The target was a helix-turn-helix transcriptional regulator from Bacillota, or possibly one domain of it. The site lay across two helical stretches and a residue of the loop following the first, and it offered a mixture of charged and nonpolar side chains.

Target sequence: MALSDEIILIRKKGYCTQVEFAERIGVSFSTVNRWETGKMSPNVSTMKRLKAYCDALNIEFGNVEKAWLERESNPDENKENKK

The starting binder was a nanobody (VHH): EVQLQASGGGLVQAGGSLRLSCAASGRTLGLFSMAWFRQAPGKEREFVTAINLVDGKISYTDSVKGRFTISRDNAKNTVYLEMNSLKPEDTAVYYCATDYTVRFEVQESESDYKYWGQGTQVTVSS

Predicted structure:
């Protein structure tokens, strides 16, 4: 599955709106929206936050990690905008 | 929303002990931190201690080190503050606070905690 789809799945498994998810990860709502529409990838710092979030909620992180690593090997895709 | 209930305060003589409880209810999944702050009469609220609920890291303000211990009971969504060797200077309203934001270091600022309990009074007589 694409990285954007894996991020949506993590959010839905945590029963979060995009606004709630943004609050928990410590990013803006627009950042979450850009992840989920495929316009941006999380950076390394944000991926660490996503992993900690998943571990705390007992949500499997392996698929999103795999998709993120494959996305990083294809540099033509959008990167996370911190603002 | 998460709701916090602080309890266990009271009047105790110097050298005595108290155990405070902070019970979380409502939306308790995903809480990343729990902290105790205190406010003495006429003073600003100050950090006492906090615990990161994911990795168990703890911080204490210097004036309570060795006397106070923070701990948790995940089954009851409750955090405790064991207060020993109490001094009149410990007299304050004690507040517990929490937040959902993922953090890797223990946060000591009031602004890092969005959700607050009502507080419980601790009075230490000389």
């Amino acid at each position: 599955m694409a990285l954007s789809d894996e991020i949506i799945l993590i959010r839905k498994k945590g029963y979060c709106t995009q606004v709630e998810f943004a609050e928990r990860i410590g990013v803006s709502f627009s950042t979450v929206n850009r992840w989920e529409t495929g316009k941006m990838s999380p950076n390394v710092s944000t991926m660490k936050r996503l992993k900690a979030y998943c571990d705390a909620l007992n949500i499997e992180f392996g698929n999103v990690e795999k998709a993120w690593l494959e996305r990083e090997s294809n540099p033509d895709e959008n990167k996370e905008n911190k603002k | 929303e998460v709701q916090l209930q602080a309890s266990g305060g009271g009047l105790v003589q110097a050298g005595g002990s108290l155990r405070l409880s902070c019970a979380a209810s409502g939306r308790t999944l995903g809480l990343f931190s729990m902290a105790w702050f205190r406010q003495a009469p006429g003073k600003e609220r100050e950090f006492v201690t906090a615990i990161n609920l994911v990795d168990g890291k703890i911080s204490y303000t210097d004036s309570v080190k060795g006397r106070f211990t923070i701990s948790r009971d995940n089954a009851k969504n409750t955090v405790y503050l064991e207060m020993n060797s109490l001094k009149p200077e410990d007299t304050a309203v004690y507040y517990c606070a929490t937040d959902y934001t993922v953090r890797f270091e223990v946060q000591e600022s009031e602004s890092d905690y969005k959700y607050w309990g009502q507080g419980t009074q601790v009075t230490v007589s000389s």

Residues were numbered sequentially along each chain, not by an antibody scheme. All structures were computed, and every effect on binding was a judgment drawn from a predicted interface, not a measurement.

The site comprised target Glu23, Arg24 and Ile25, the loop residue Gly26, and Lys48, Arg49, Ala52, Tyr53, Ala56 and Leu57. The nanobody approached it with its CDR1 and CDR3 loops. Each trial made a replacement in the parent, meaning the best design up to that point, and was compared with it.

Trial 1, p.Arg27Glu in CDR1, was predicted to be tolerated. Binder Arg27 had stood near target Arg24, positive beside positive. Reversing the charge might have created an attraction, but the glutamate found no stable partner. The starting design remained the parent.

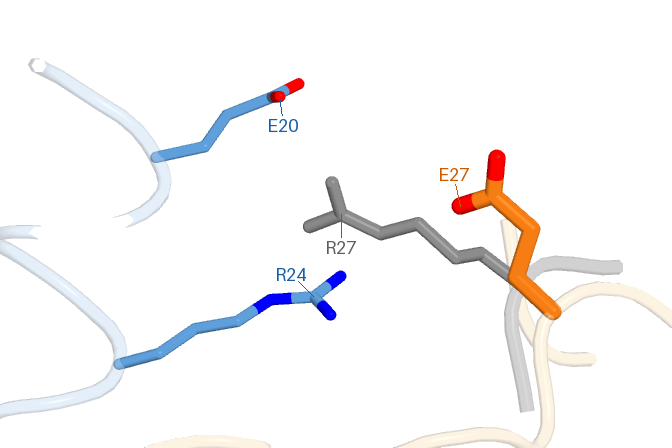
The p.Arg27Glu replacement near target Glu20 and Arg24, with the old side chain gray, the new one orange and target residues blue. In every panel, a dashed line is a polar contact in that particular model; only those that persist from model to model count as bonds in the text.

In trial 2, p.Phe32Ile in CDR1 left predicted binding about the same and was not kept. The phenylalanine had rested against target Ala52, Tyr53 and Ala56. Isoleucine only grazed Ala56, while binder Val102 picked up contact with Ala52, which may have offset the loss.

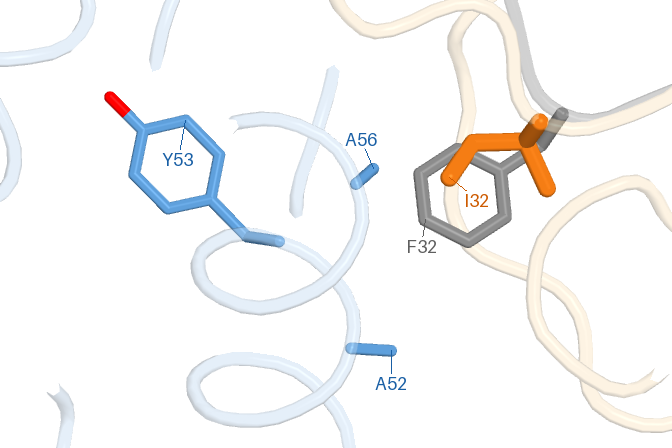
The p.Phe32Ile replacement with target Ala52, Tyr53 and Ala56.

Trial 3 introduced p.Arg27His, which was predicted to be tolerated. Histidine exchanged the like-charge pairing with target Arg24 for a hydrogen bond to it. Since neither this nor glutamate made a difference, position 27 seemed to matter little, and arginine stayed.

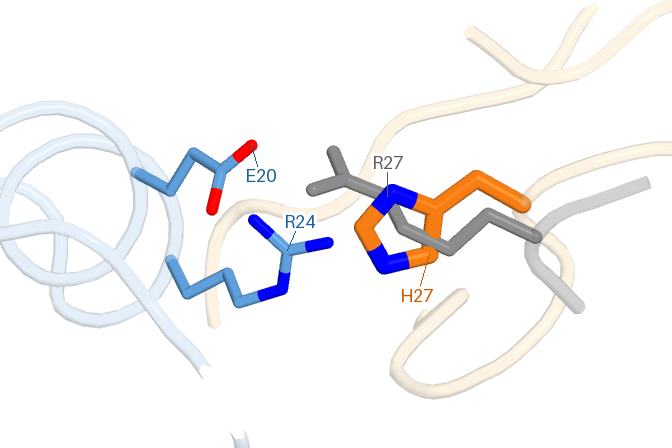
The p.Arg27His replacement with target Glu20 and Arg24.

With p.Thr101Asn in CDR3, trial 4 gave a poorer predicted binder. The threonine had formed a hydrogen bond to the backbone of target Glu23, and the variant could not be placed reliably on the target. Asparagine can also donate hydrogen bonds, but its different reach and shape may not have suited this one.

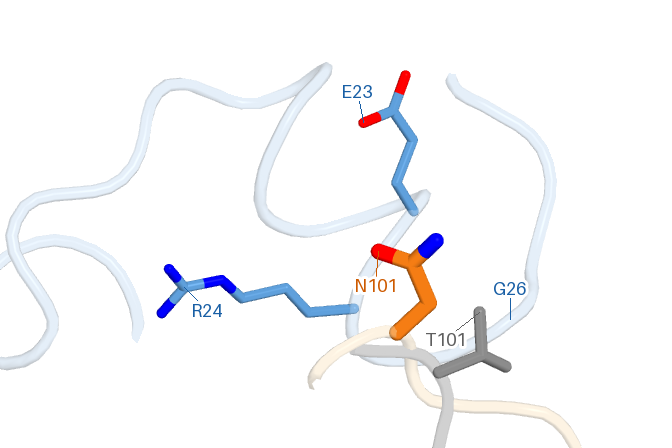
The p.Thr101Asn replacement with target Glu23, Arg24 and Gly26.

Trial 5, p.Phe32Tyr, was predicted to be damaging. Phenylalanine's packing against target Ala52, Tyr53 and Ala56 gave way to an uncertain binding arrangement. Tyrosine differs only by a hydroxyl, so this largely nonpolar patch probably lacked either room or a partner for that group.

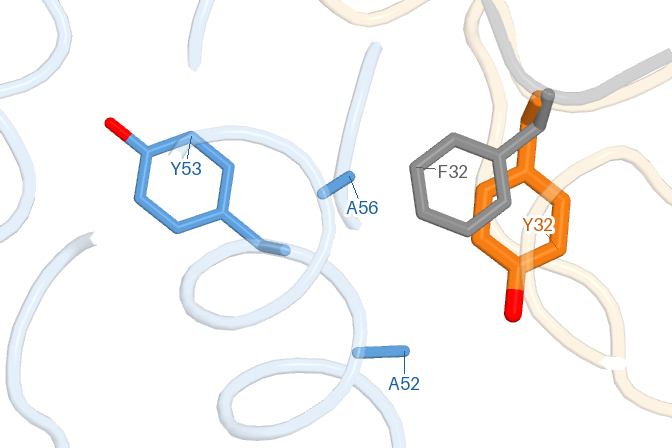
The p.Phe32Tyr replacement with target Ala52, Tyr53 and Ala56.

In trial 6, p.Leu29Tyr in CDR1 produced a poorer predicted binder. The leucine had only brushed target Arg24 and Leu57. A larger ring might have extended those contacts, but no dependable complex emerged. Tyrosine may have crowded the interface or disturbed the loop.

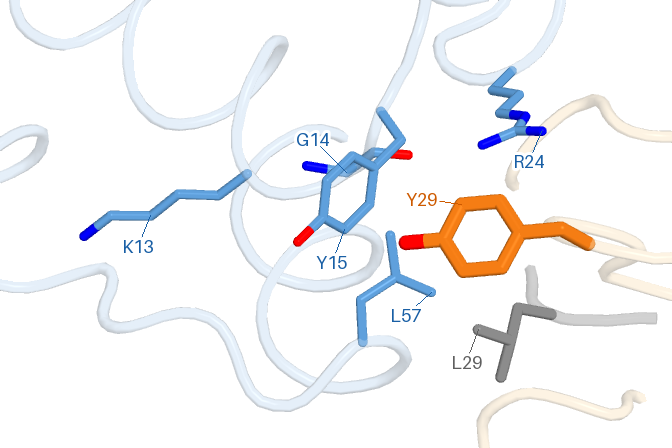
The p.Leu29Tyr replacement with target Lys13, Gly14, Tyr15, Arg24 and Leu57.

The p.Phe104Gln replacement of trial 7, in CDR3, was predicted to be damaging. The ring had lain against target Lys48, Arg49 and Ala52, whereas the glutamine variant had no convincing placement. Lysine and arginine carry hydrocarbon stems beneath their charged tips, and a polar amide was probably a poor cover for these.

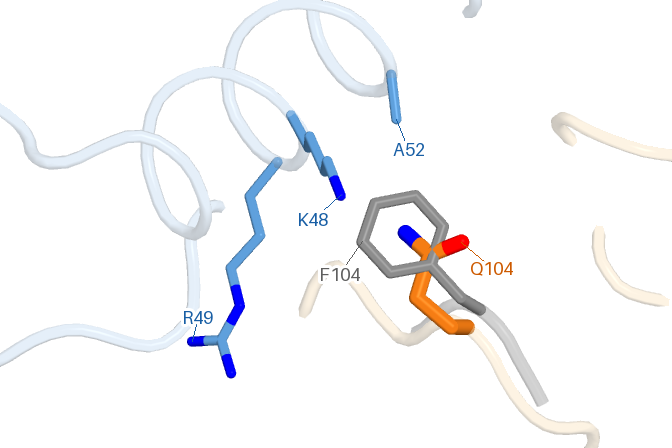
The p.Phe104Gln replacement with target Lys48, Arg49 and Ala52.

Trial 8, p.Thr101Leu, also yielded a poorer predicted binder. Leucine has no side-chain group to reproduce threonine's hydrogen bond to the target Glu23 backbone, and the complex again became uncertain. Together with the asparagine result, this suggested a need for a compact side chain with a well-placed hydroxyl.

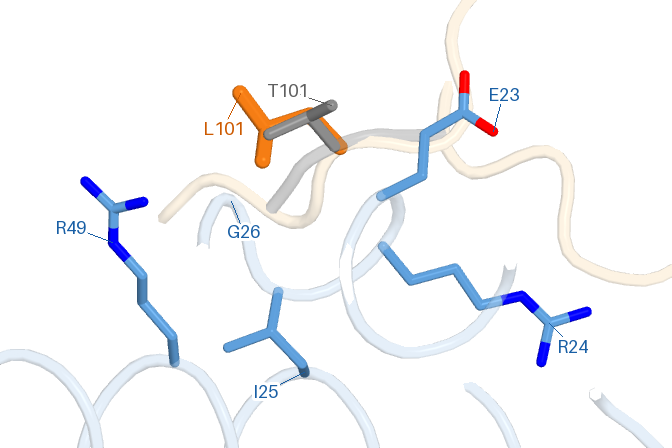
The p.Thr101Leu replacement with target Glu23, Arg24, Ile25, Gly26 and Arg49.

In trial 9, p.Asp99Ser in CDR3 was predicted to be strongly advantageous. The aspartate had placed a negative charge close to target Glu23. Serine made no lasting contact with the target, and binder Phe104 even lost its packing on Ala52. The gain therefore most plausibly came from relieving repulsion, a reminder that a replacement can help without adding a contact. This design became the parent.

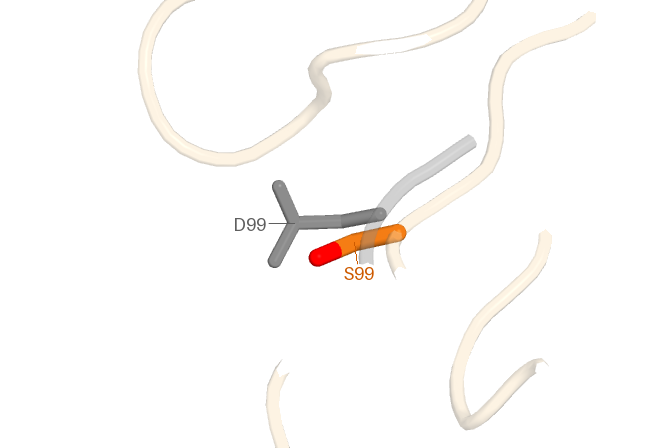
The p.Asp99Ser replacement, with no target residue near enough to be drawn.

Trial 10 added p.Asp55Asn in CDR2 and gave a better predicted binder. Neither aspartate nor asparagine touched the target consistently, although binder Phe104 regained its contact with Ala52. The replacement removed a charge while keeping nearly the same shape, but the local contacts did not explain the benefit. The new parent carried p.Asp99Ser + p.Asp55Asn.

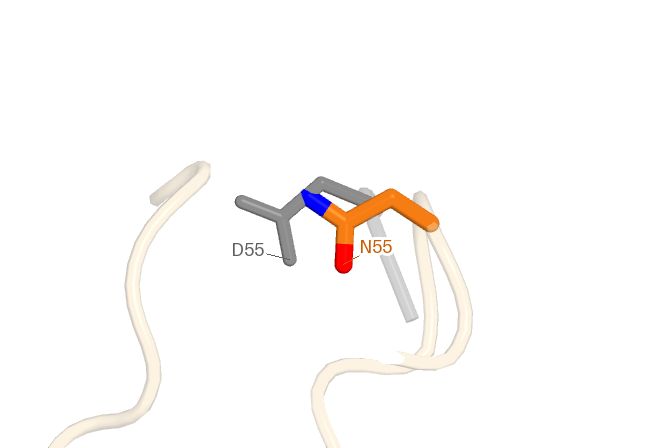
The p.Asp55Asn replacement, with no target residue within drawing range.

Trial 11, p.Val102Tyr in CDR3, was predicted to be severely damaging. Valine had nestled against target Arg49 and Tyr53 while its backbone formed a hydrogen bond with the backbone of Arg24. With tyrosine, the binding arrangement could no longer be trusted. A backbone bond requires close approach, which the bulky ring may have prevented.

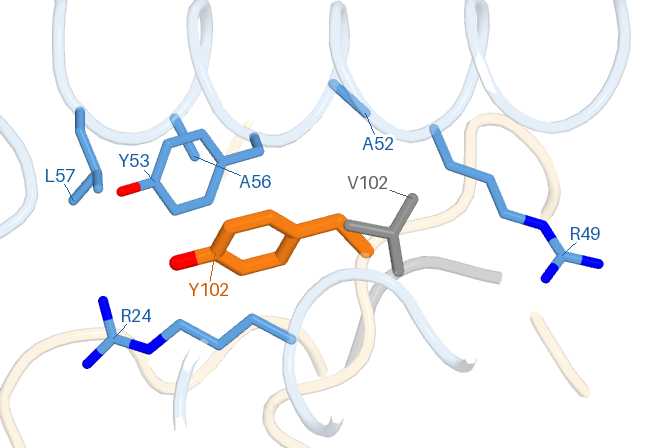
The p.Val102Tyr replacement with target Arg24, Arg49, Ala52, Tyr53, Ala56 and Leu57.

Trial 12 revisited p.Phe32Tyr on the current parent and produced a much poorer predicted binder. Of phenylalanine's packing on target Ala52, Tyr53 and Ala56, tyrosine kept only a slight touch on Ala52. Elsewhere, binder Arg27 gained a salt bridge to target Glu20, the Leu29 backbone a hydrogen bond to Arg24, and Tyr115 a hydrogen bond to Glu23. Binder Lys114, however, lost its salt bridge to Glu23. The interface appeared to have shifted, and its new polar contacts did not compensate.

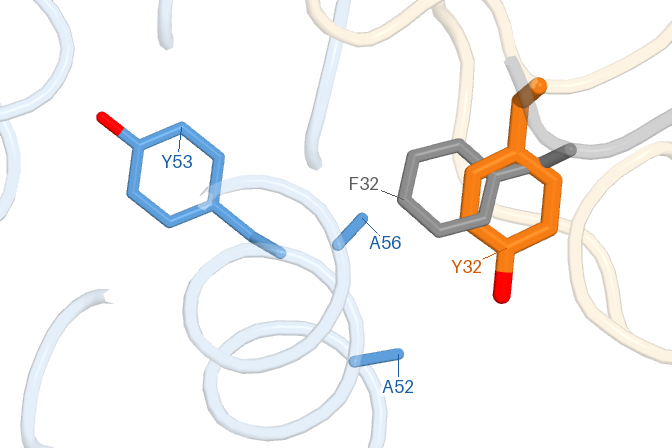
The p.Phe32Tyr replacement in its second setting, with target Ala52, Tyr53 and Ala56.

In trial 13, p.Lys114Tyr in CDR3 was predicted to be highly damaging. The lysine's salt bridge with target Glu23 gave way to simple packing of the ring on that residue. Contact persisted without charge complementarity. Read alongside p.Asp99Ser, this suggested that the charge facing Glu23 mattered a good deal.

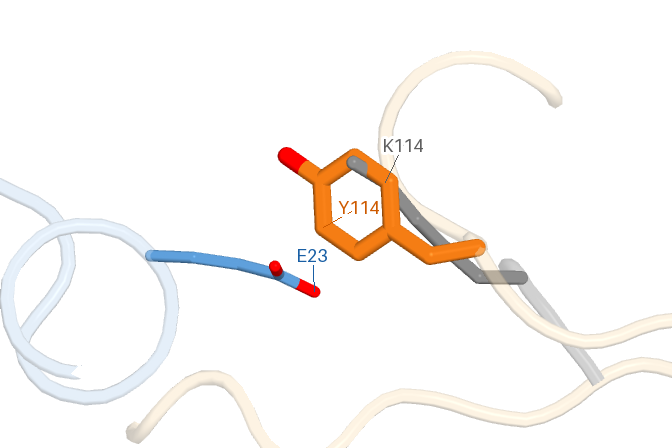
The p.Lys114Tyr replacement with target Glu23.

A poorer predicted binder came from p.Gly30Phe in CDR1, the replacement of trial 14. Glycine had scarcely reached target Ala56 and Leu57. Phenylalanine packed against Arg24, Tyr53 and Leu57, but binder Phe32 lost contact with Ala52. The added bulk may have displaced this neighbor, or the loop may have needed glycine's backbone freedom.

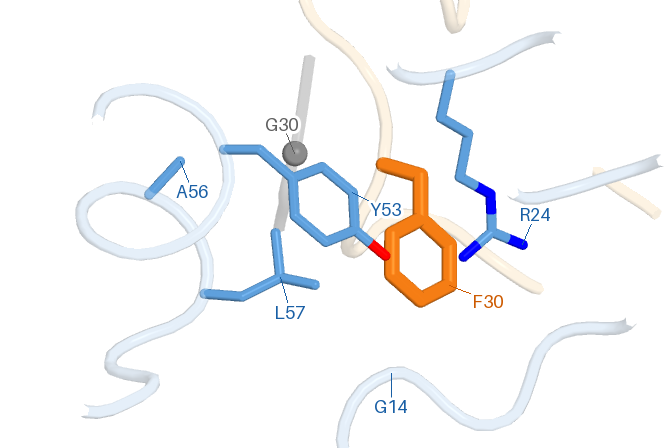
The p.Gly30Phe replacement with target Gly14, Arg24, Tyr53, Ala56 and Leu57.

Trial 15, p.Phe104Pro, was predicted to be severely damaging. Where phenylalanine had covered target Lys48, Arg49 and Ala52, proline left the nanobody without a credible position. Its short ring restricts the backbone, so it may have both lost reach and distorted CDR3.

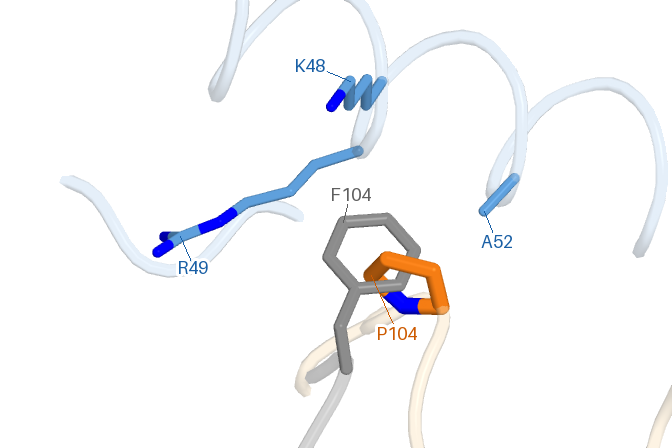
The p.Phe104Pro replacement with target Lys48, Arg49 and Ala52.

In trial 16, p.Phe104Val made a far poorer predicted binder. Valine retained contact with target Lys48 but not Arg49 or Ala52. Binder Val54 gained packing on Ala56 and Val102 on Ile25, while Tyr100 moved from Arg24 to Glu23. Binder Phe32 lost Ala52, and the Lys114 salt bridge with Glu23 broke. Valine was nonpolar but apparently too short to preserve the arrangement.

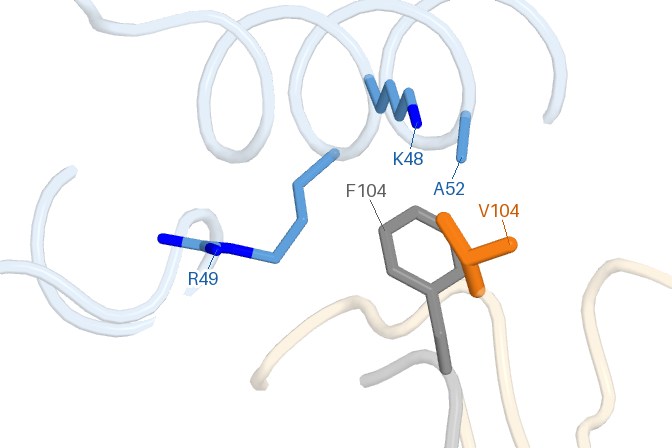
The p.Phe104Val replacement with target Lys48, Arg49 and Ala52.

Trial 17, p.Phe104Leu, was predicted to be advantageous. Leucine gave up target Ala52 but held both Lys48 and Arg49. Binder Val102 exchanged Tyr53 for Ile25, Phe32 lost Ala52, and Tyr100 lost Arg24. Unlike valine, leucine left the Lys114 salt bridge intact. A nonpolar side chain with enough reach thus seemed to matter more than aromaticity, though the contacts did not show why leucine surpassed phenylalanine. The replacement was carried forward.

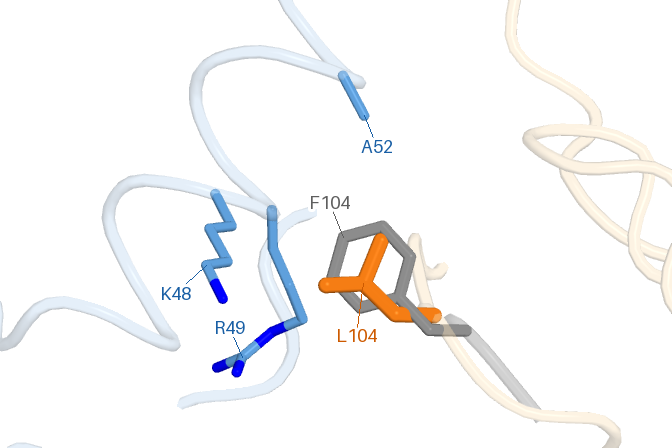
The p.Phe104Leu replacement with target Lys48, Arg49 and Ala52.

With p.Phe32Pro, trial 18 gave a poorer predicted binder. Phenylalanine had packed on target Tyr53 and Ala56, whereas proline merely skimmed Arg24. Binder Arg27 left Arg24 for a salt bridge with Glu20, the Gly30 backbone formed a hydrogen bond to Arg24, and Tyr100 packed on Glu23. Meanwhile, binder Val102 lost Ile25 and Arg49. Proline probably reshaped CDR1 and pulled the nanobody away from its nonpolar contacts, and it was not kept.

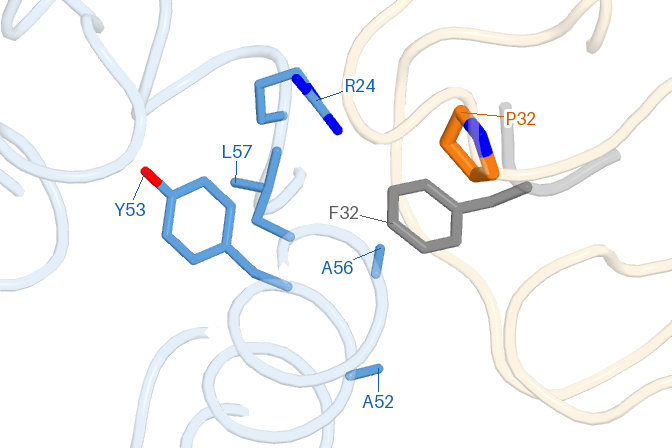
The p.Phe32Pro replacement with target Arg24, Ala52, Tyr53, Ala56 and Leu57.

The best design overall came from trial 17 and carried p.Asp55Asn + p.Asp99Ser + p.Phe104Leu. It was a far better predicted binder than the starting nanobody, and its interface was modelled with confidence.

Its sequence was: EVQLQASGGGLVQAGGSLRLSCAASGRTLGLFSMAWFRQAPGKEREFVTAINLVNGKISYTDSVKGRFTISRDNAKNTVYLEMNSLKPEDTAVYYCATSYTVRLEVQESESDYKYWGQGTQVTVSS

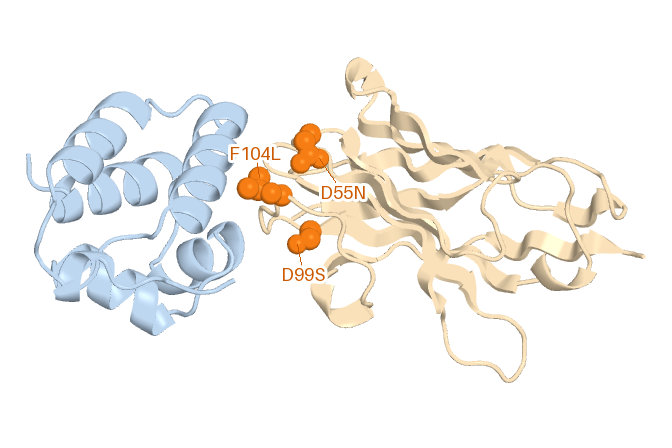
The whole final complex, with the target pale blue, the binder pale orange and the side chains that differ from the start as orange spheres.

For this target, the predictions favored an interface built around CDR3. Binder Thr101 and Val102 held the backbone of target Glu23 and Arg24, with a compact hydroxyl-bearing side chain preferred at 101 and a small nonpolar one at 102, against Ile25 and Arg49. Position 104 needed a nonpolar side chain long enough to lie along Lys48 and Arg49, with leucine the best of those tried. Near target Glu23, the predictions favored positive lysine at 114 and neutral serine at 99. Asparagine was preferred to aspartate at 55, for unclear reasons.

Over target Tyr53 and Ala56, binder position 32 was best served by phenylalanine, with isoleucine tolerated in the starting design. Binder Leu29 on target Leu57 and Val54 on Ala52 completed the packing. Position 27 was permissive, and the like-charge pairing of binder Arg103 with target Arg49 went untested. The predictions argued against negative charge beside Glu23, added aromatic bulk at 29, 30 or 102, tyrosine or proline at 32, polar or short side chains at 104, and the loss of either the Thr101 hydrogen bond or the Lys114 salt bridge.